Substitutions in a nanobody designed against LpqN

The target is the mycobacterial lipoprotein LpqN.

Target sequence: MPGIVTTHPEHIPPDTVACSPSLTGEGRATLASVSDPAAPRITISVPDGWTSTPGSGATALTLTGPNGMSATVTIAPTDRQPDSAFLAYTASLGGSMRRLNFLVTGVPFCGFSSELLTGALQGSSGPIEFADRIAHIWTNTKNYLVAIHLEGPAAVPGFRSAKSALMQNFAVLIP

Starting nanobody, numbered sequentially along the chain: EVQLVESGGGLVQAGGSLRLSCVASGISSNLDNMAWYRQPPGNERDWVATIAGDDPDYADSVKGRFTVSRDNAKNTLYLQMNSLEPEDTATYYCWDFDAKIWGQGTLVTVSS

Co-folded model of the target and the binder:
Amino acid sequence: MPGIVTTHPEHIPPDTVACSPSLTGEGRATLASVSDPAAPRITISVPDGWTSTPGSGATALTLTGPNGMSATVTIAPTDRQPDSAFLAYTASLGGSMRRLNFLVTGVPFCGFSSELLTGALQGSSGPIEFADRIAHIWTNTKNYLVAIHLEGPAAVPGFRSAKSALMQNFAVLIP
Amino acid sequence: EVQLVESGGGLVQAGGSLRLSCVASGISSNLDNMAWYRQPPGNERDWVATIAGDDPDYADSVKGRFTVSRDNAKNTLYLQMNSLEPEDTATYYCWDFDAKIWGQGTLVTVSS
């Protein structure tokens, strides 16, 4: 399966940087984390004009952007293997809204199993464009599903730039 | 480049019928994934109907009264509106999910 790599449960020393892409954009480096001490810590580049707020529970970070765009970072443990975890995630994406032009692109990210999801939702007040980066990450004791979800009104200016800034490069720290 | 132009709106008595047209122009428009939305005066835009392939779907408020269809030879999307009610008064817009463009809208006024 494209985007799937074998999870190798070797011991990882504390505070290992498993992914540190070069963040050369204009964005503000922002930590997304949850209270679970075994969970990975995610650093994303928050673009200018966006605000961030720590989340609760599995929501590590909530982001509000211009022109009705928003994003979230979720970090949750999973007992599922990568392919099963990704299928469960995609089955729940968008809730009861009809999905259109839905595309799944499987490409590993930083050696982790990962998928990029894109499409539109039939929103009651207007069509919604979305993009998700999901990754399956081992952290010594558990597997975690990390998801970055971006959405906004369809054809909203800046959606493509926000997708690139939030999803193309993010850092992963294994505690 | 795709352009969408709605027509067929107007003033109609409650209980009446109208057929709206949305004509697509541009080389790559095929009307595969289209929707109708409406914006009542002073309110947010509301979803009315979607057609994806040959699979239409409707908002509860219009089921059984409205029918979405298309004529690919004329590059036109239709909304047949029957049993119109004053609450159907709105500007009606078509949306193309592939081209990501709105039409300019056509006003429907339903009088009691």

All structures and binding effects described here are computed predictions that would need testing by experiment.

In the first round, for the A52G/D57Y/D98E variant, predicted affinity falls sharply relative to the starting design. The binder's Ala52 and Asp57, in CDR2, originally graze the target's Arg98, while its Asp98, in CDR3, hydrogen-bonds to the target's Asn101. The variant has no reliable pose, so the cause is unclear, and the starting design stays.

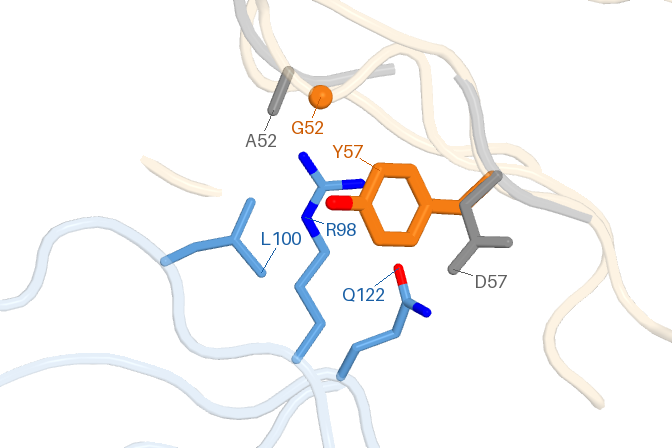
D57Y and A52G overlaid near target Arg98, Leu100 and Gln122, with old side chains gray, new ones orange and target residues blue. Only one of the repeated predictions is pictured each time, with dashes for its possible hydrogen bonds; only those that persist from model to model count as bonds in the text.

With A52V/D55G/F97H, the modelled binder appears to bind much less tightly. Its Asp55 had formed a salt bridge with the target's Arg98, and its Phe97, in CDR3, had rested against the target's Leu100, Ala120 and Pro127. No dependable pose emerges, but removing the charge and making the ring more polar could both be costly.

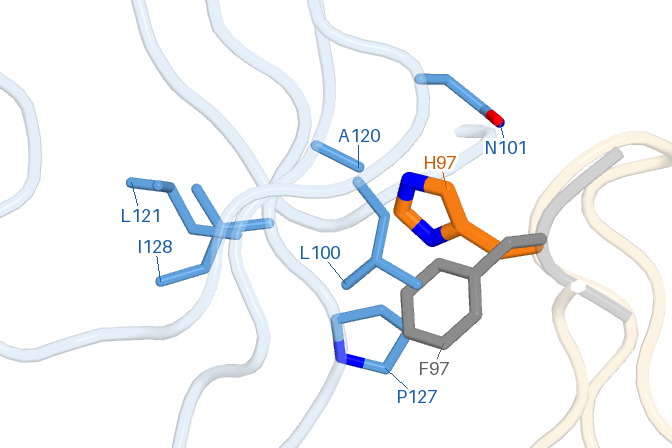
F97H overlaid near target Leu100, Asn101, Ala120 and Pro127.

Our model suggests that A52D enhances recognition of the target. Where alanine only brushed the surface, aspartate forms a salt bridge with the target's Arg98 and lies against its Leu100. Pairing with the positive arginine probably outweighs the loss of a backbone hydrogen bond from the binder's Asp55. This becomes the best design so far.

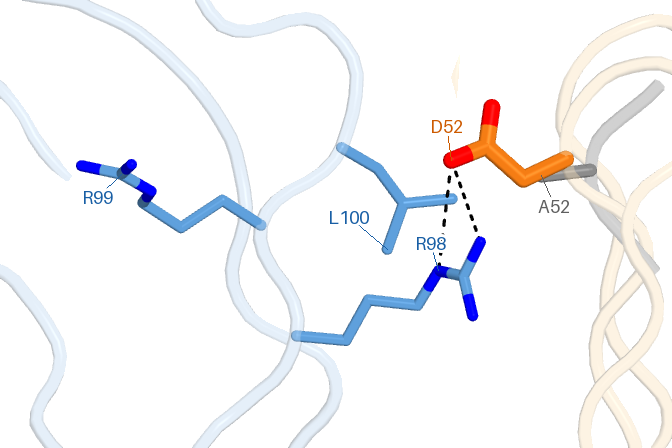
A52D beside target Arg98, Arg99 and Leu100.

D52A/D57Y/K100Y, compared with that design, is predicted to enhance affinity. The binder's Asp52 and Asp57 give up salt bridges to the target's Arg98, but the restored Ala52 touches that arginine and hydrogen-bonds to it through the backbone, while Tyr57 meets the target's Gln122. In CDR3, Tyr100 lies against the target's Glu129, replacing a lysine salt bridge. Broad aromatic contact may compensate for the lost charges, although the pose also shifts and no substitution can be credited alone. All three are carried forward.

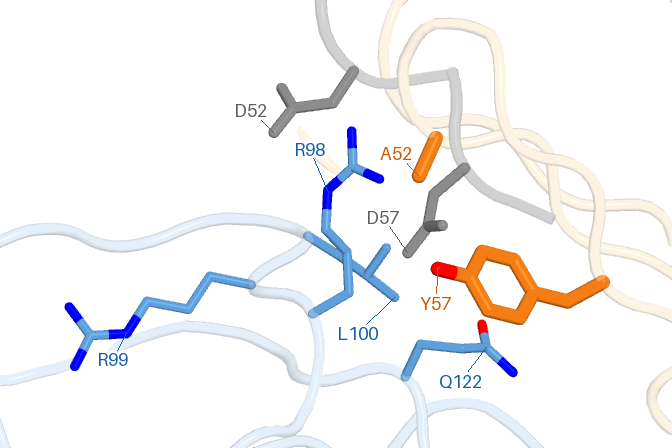
D52A and D57Y near target Arg98, Leu100 and Gln122.

The A52K mutant is classed by prediction as strongly affinity-reducing. The binder's Ala52 sat directly against the target's Arg98, and with lysine no convincing pose is found. A long, positive side chain plausibly crowds and repels the arginine, so alanine stays.

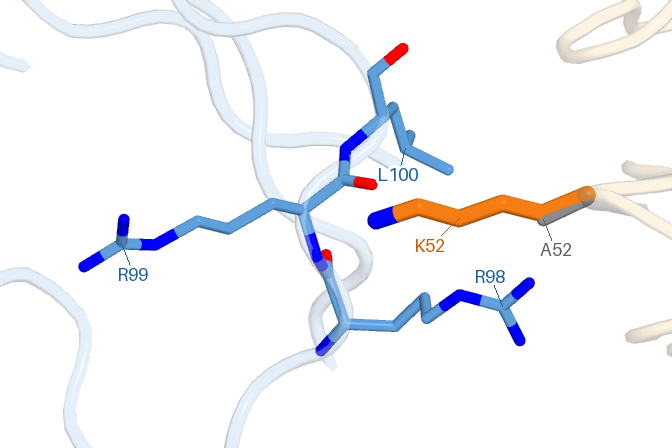
A52K overlaid near target Arg98, Arg99 and Leu100.

Predicted affinity for the N33L/D55P/Y57F variant goes down steeply. Leucine cannot make the hydrogen bond from the binder's Asn33, in CDR1, to the backbone of the target's Leu100. Proline removes the charge paired with the target's Arg98, and phenylalanine drops the hydroxyl from the ring beside its Gln122. Without a trustworthy pose, these effects cannot be separated.

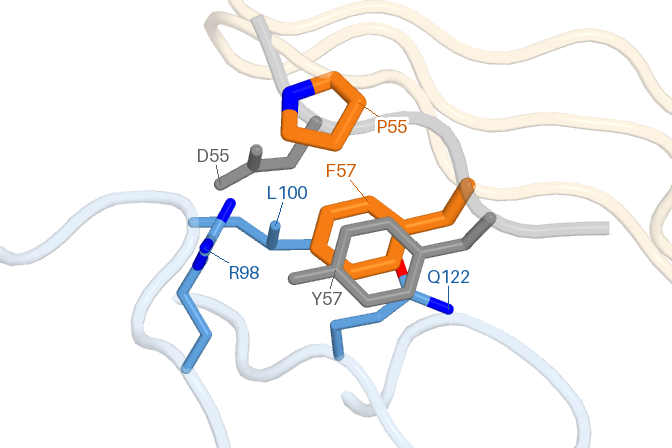
Y57F and D55P near target Arg98, Leu100 and Gln122.

For G53A/D55N/Y57D, computed affinity falls far below that of the best design so far. The binder's Ala53 makes no lasting contact, neutral Asn55 only grazes the target's Arg98, and Ala52 loses its hold on that residue. Asp57 forms a salt bridge there instead, which suggests that an acid near the arginine is not sufficient in itself.

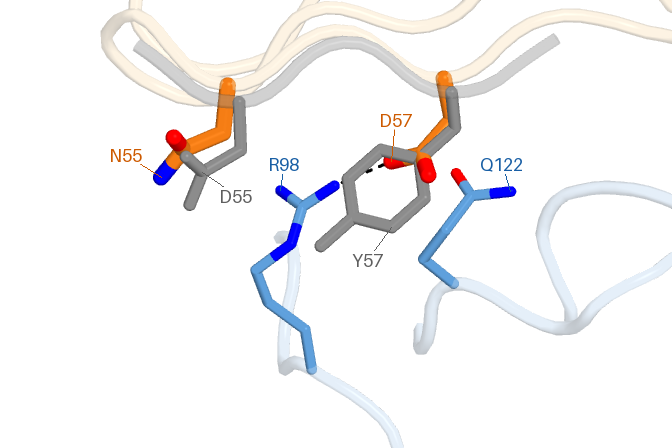
Y57D and D55N near target Arg98 and Gln122.

With T50K, the binder is expected to bind much less tightly. Its Thr50, in CDR2, had touched the target's Leu100 and hydrogen-bonded to its Gln122. The lysine variant cannot be placed reliably, perhaps because the site suits a short polar group and cannot house a long, charged one.

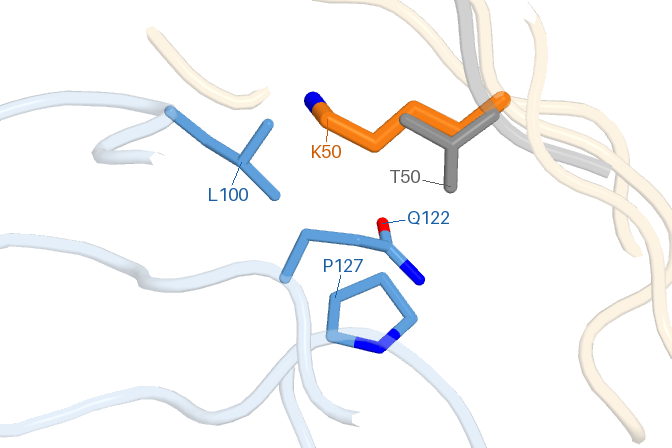
T50K overlaid near target Leu100, Gln122 and Pro127.

The model suggests that N33W improves recognition. The binder's asparagine had touched the target's Leu100 and hydrogen-bonded to its backbone; tryptophan gives up that bond but covers both Leu100 and Asn101. The binder's Tyr57 also gains contact with the target's Arg98, and its Trp95 with Ala155, though Thr50 leaves Leu100. The broad indole ring probably buries the target's leucine more effectively, and this is now the best design so far.

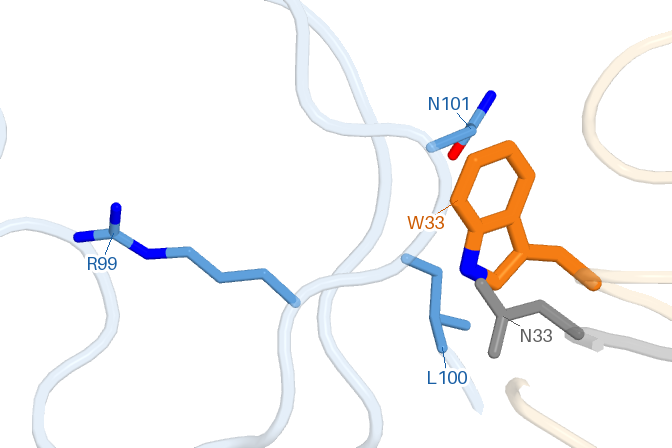
N33W beside target Arg99, Leu100 and Asn101.

W33S/D98Y/Y100E is predicted to reduce affinity greatly. The binder adopts a different pose, with Ser33 hydrogen-bonding to the target's Thr105 and Tyr98 touching its Leu103. The binder's Tyr100 had hydrogen-bonded to the target's Glu129 and leaned on its Arg160, whereas Glu100 finds no steady partner. Losing two aromatic rings and bringing an acid toward Glu129 may together undo the original fit.

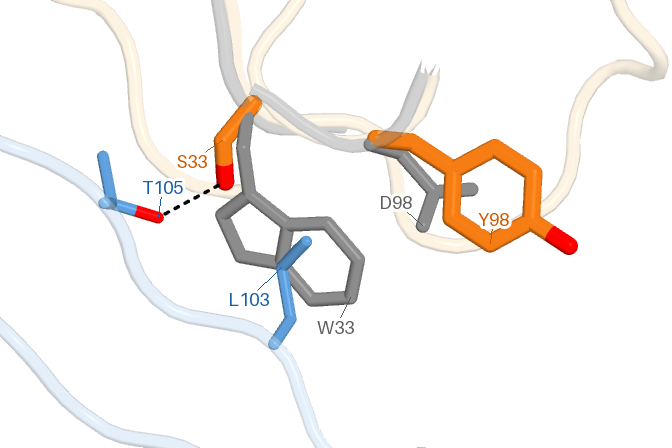
W33S and D98Y near target Leu103 and Thr105, with the old binder overlaid on the new pose.

The D55Q/F97L/Y100T mutant is computed to be strongly affinity-reducing, and its pose is unresolved. It removes the binder's charge opposite the target's Arg98, the ring over Leu100, Ala120 and Pro127, and the ring beside Glu129. Leucine remains hydrophobic, but neither it nor threonine offers a flat aromatic face. Any of these losses could contribute.

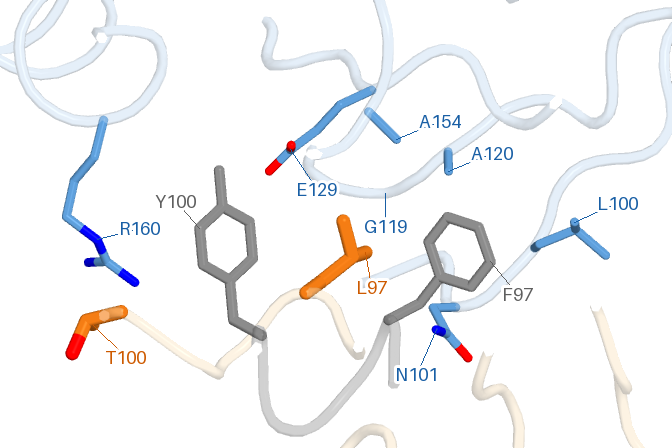
F97L and Y100T near target Leu100, Ala120, Glu129 and Arg160.

Predicted affinity for W33L/T50F/Y57T drops markedly, again without a credible pose. Smaller side chains replace the binder's rings against the target's Leu100 and Arg98, while bulky phenylalanine replaces the threonine that hydrogen-bonded to its Gln122. The variant may underfill two sites and crowd a third.

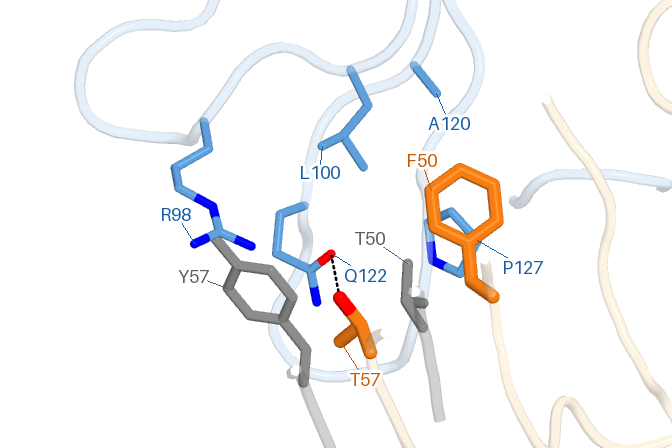
T50F and Y57T near target Arg98, Leu100 and Gln122.

For A52V, modelled affinity falls steeply. Valine touches the target's Leu100 but loses alanine's contact and backbone hydrogen bond with Arg98. The binder's Thr50 also parts from the target's Gln122, and its Phe97 from Leu100. New contacts, including a hydrogen bond from Tyr57 to the arginine, evidently do not compensate. Since aspartate was accommodated earlier, valine's branching close to the backbone may matter more than its size.

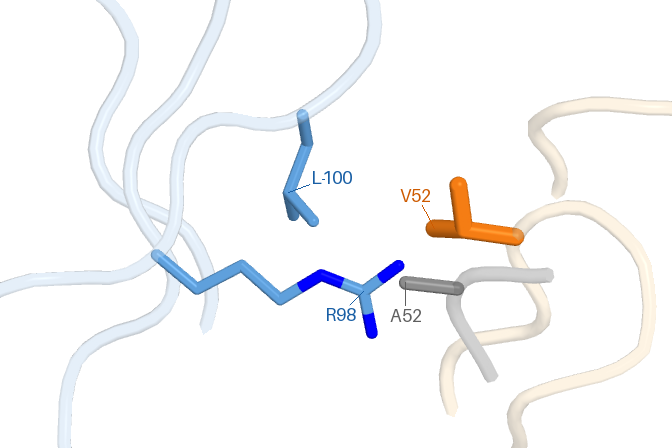
A52V beside target Arg98 and Leu100.

With T50V/A52W/G53Y, the binder appears in prediction to bind far less tightly. Valine lacks the hydroxyl that the binder's Thr50 offered to the target's Gln122, and two large rings replace small CDR2 residues beside its Arg98. Crowding is plausible, although there is no well-defined pose to show it.

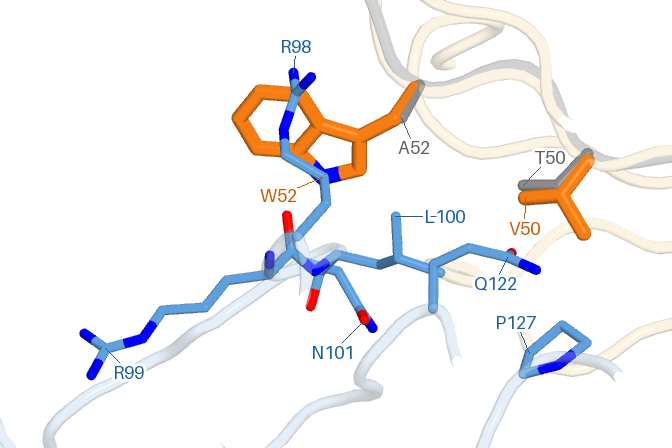
A52W and T50V overlaid near target Arg98, Leu100 and Gln122.

Our model suggests that A52I/F97G/D98S severely hinders recognition. The binder's Ile52 touches the target's Arg98, Leu100 and Gln122 but lacks alanine's backbone hydrogen bond. Gly97 keeps the backbone bond to the target's Asn101 while losing all of phenylalanine's packing, and Ser98, like the aspartate before it, hardly engages Asn101. The missing ring and another branched residue at position 52 are both plausible causes.

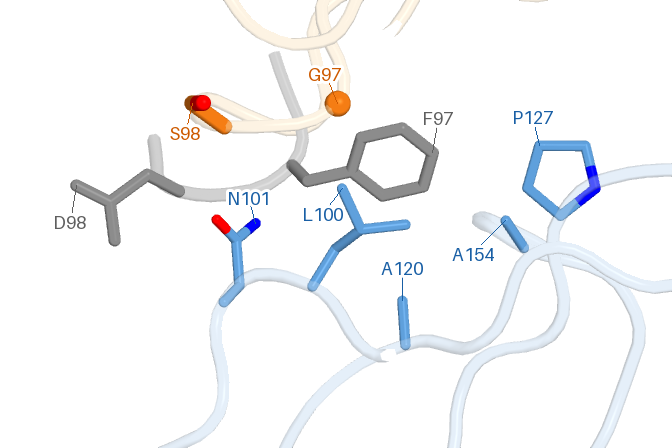
F97G and D98S near target Leu100, Asn101, Ala120 and Pro127.

The best design overall carries N33W/D57Y/K100Y relative to the start. It is predicted to bind far better than the starting nanobody, with a confidently modelled interface.

Final sequence: EVQLVESGGGLVQAGGSLRLSCVASGISSNLDWMAWYRQPPGNERDWVATIAGDDPYYADSVKGRFTVSRDNAKNTLYLQMNSLEPEDTATYYCWDFDAYIWGQGTLVTVSS

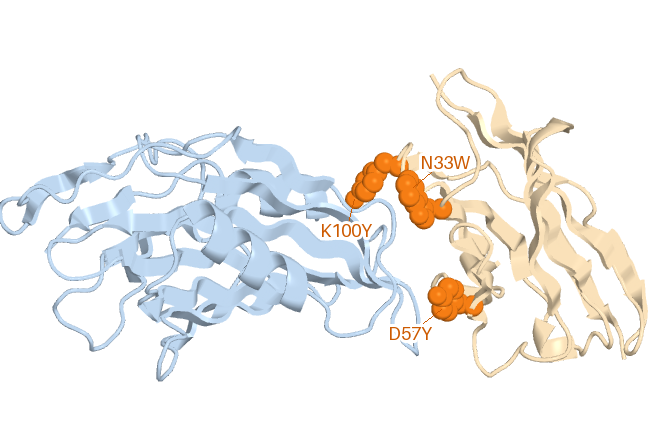
The final complex, with the target pale blue, the binder pale orange and the side chains that differ from the start as orange spheres.

The predictions favor aromatic cover of this target's loops and strands: binder Trp33 over the target's Leu100 and Asn101, Phe97 over Leu100, Ala120 and Pro127, Tyr57 against Arg98 and Gln122, and Tyr100 against Glu129 and Arg160. Of these, only Trp33 is tested alone. The unaltered Trp47 adds contact around the target's Gln122 and Pro127, and Trp95 and Trp102 meet its Ala155.

In CDR2, the predictions favor short, polar Thr50 facing the target's Gln122, with acidic Asp55 and small Ala52 at its Arg98; aspartate also suits position 52 in the starting design. They disfavor lysine at binder position 50 or 52 and valine at 52. Less certainly, because the evidence comes from combined substitutions, they also disfavor crowding CDR2 with further bulky residues, neutralizing Asp55 and trading the interface rings for smaller side chains.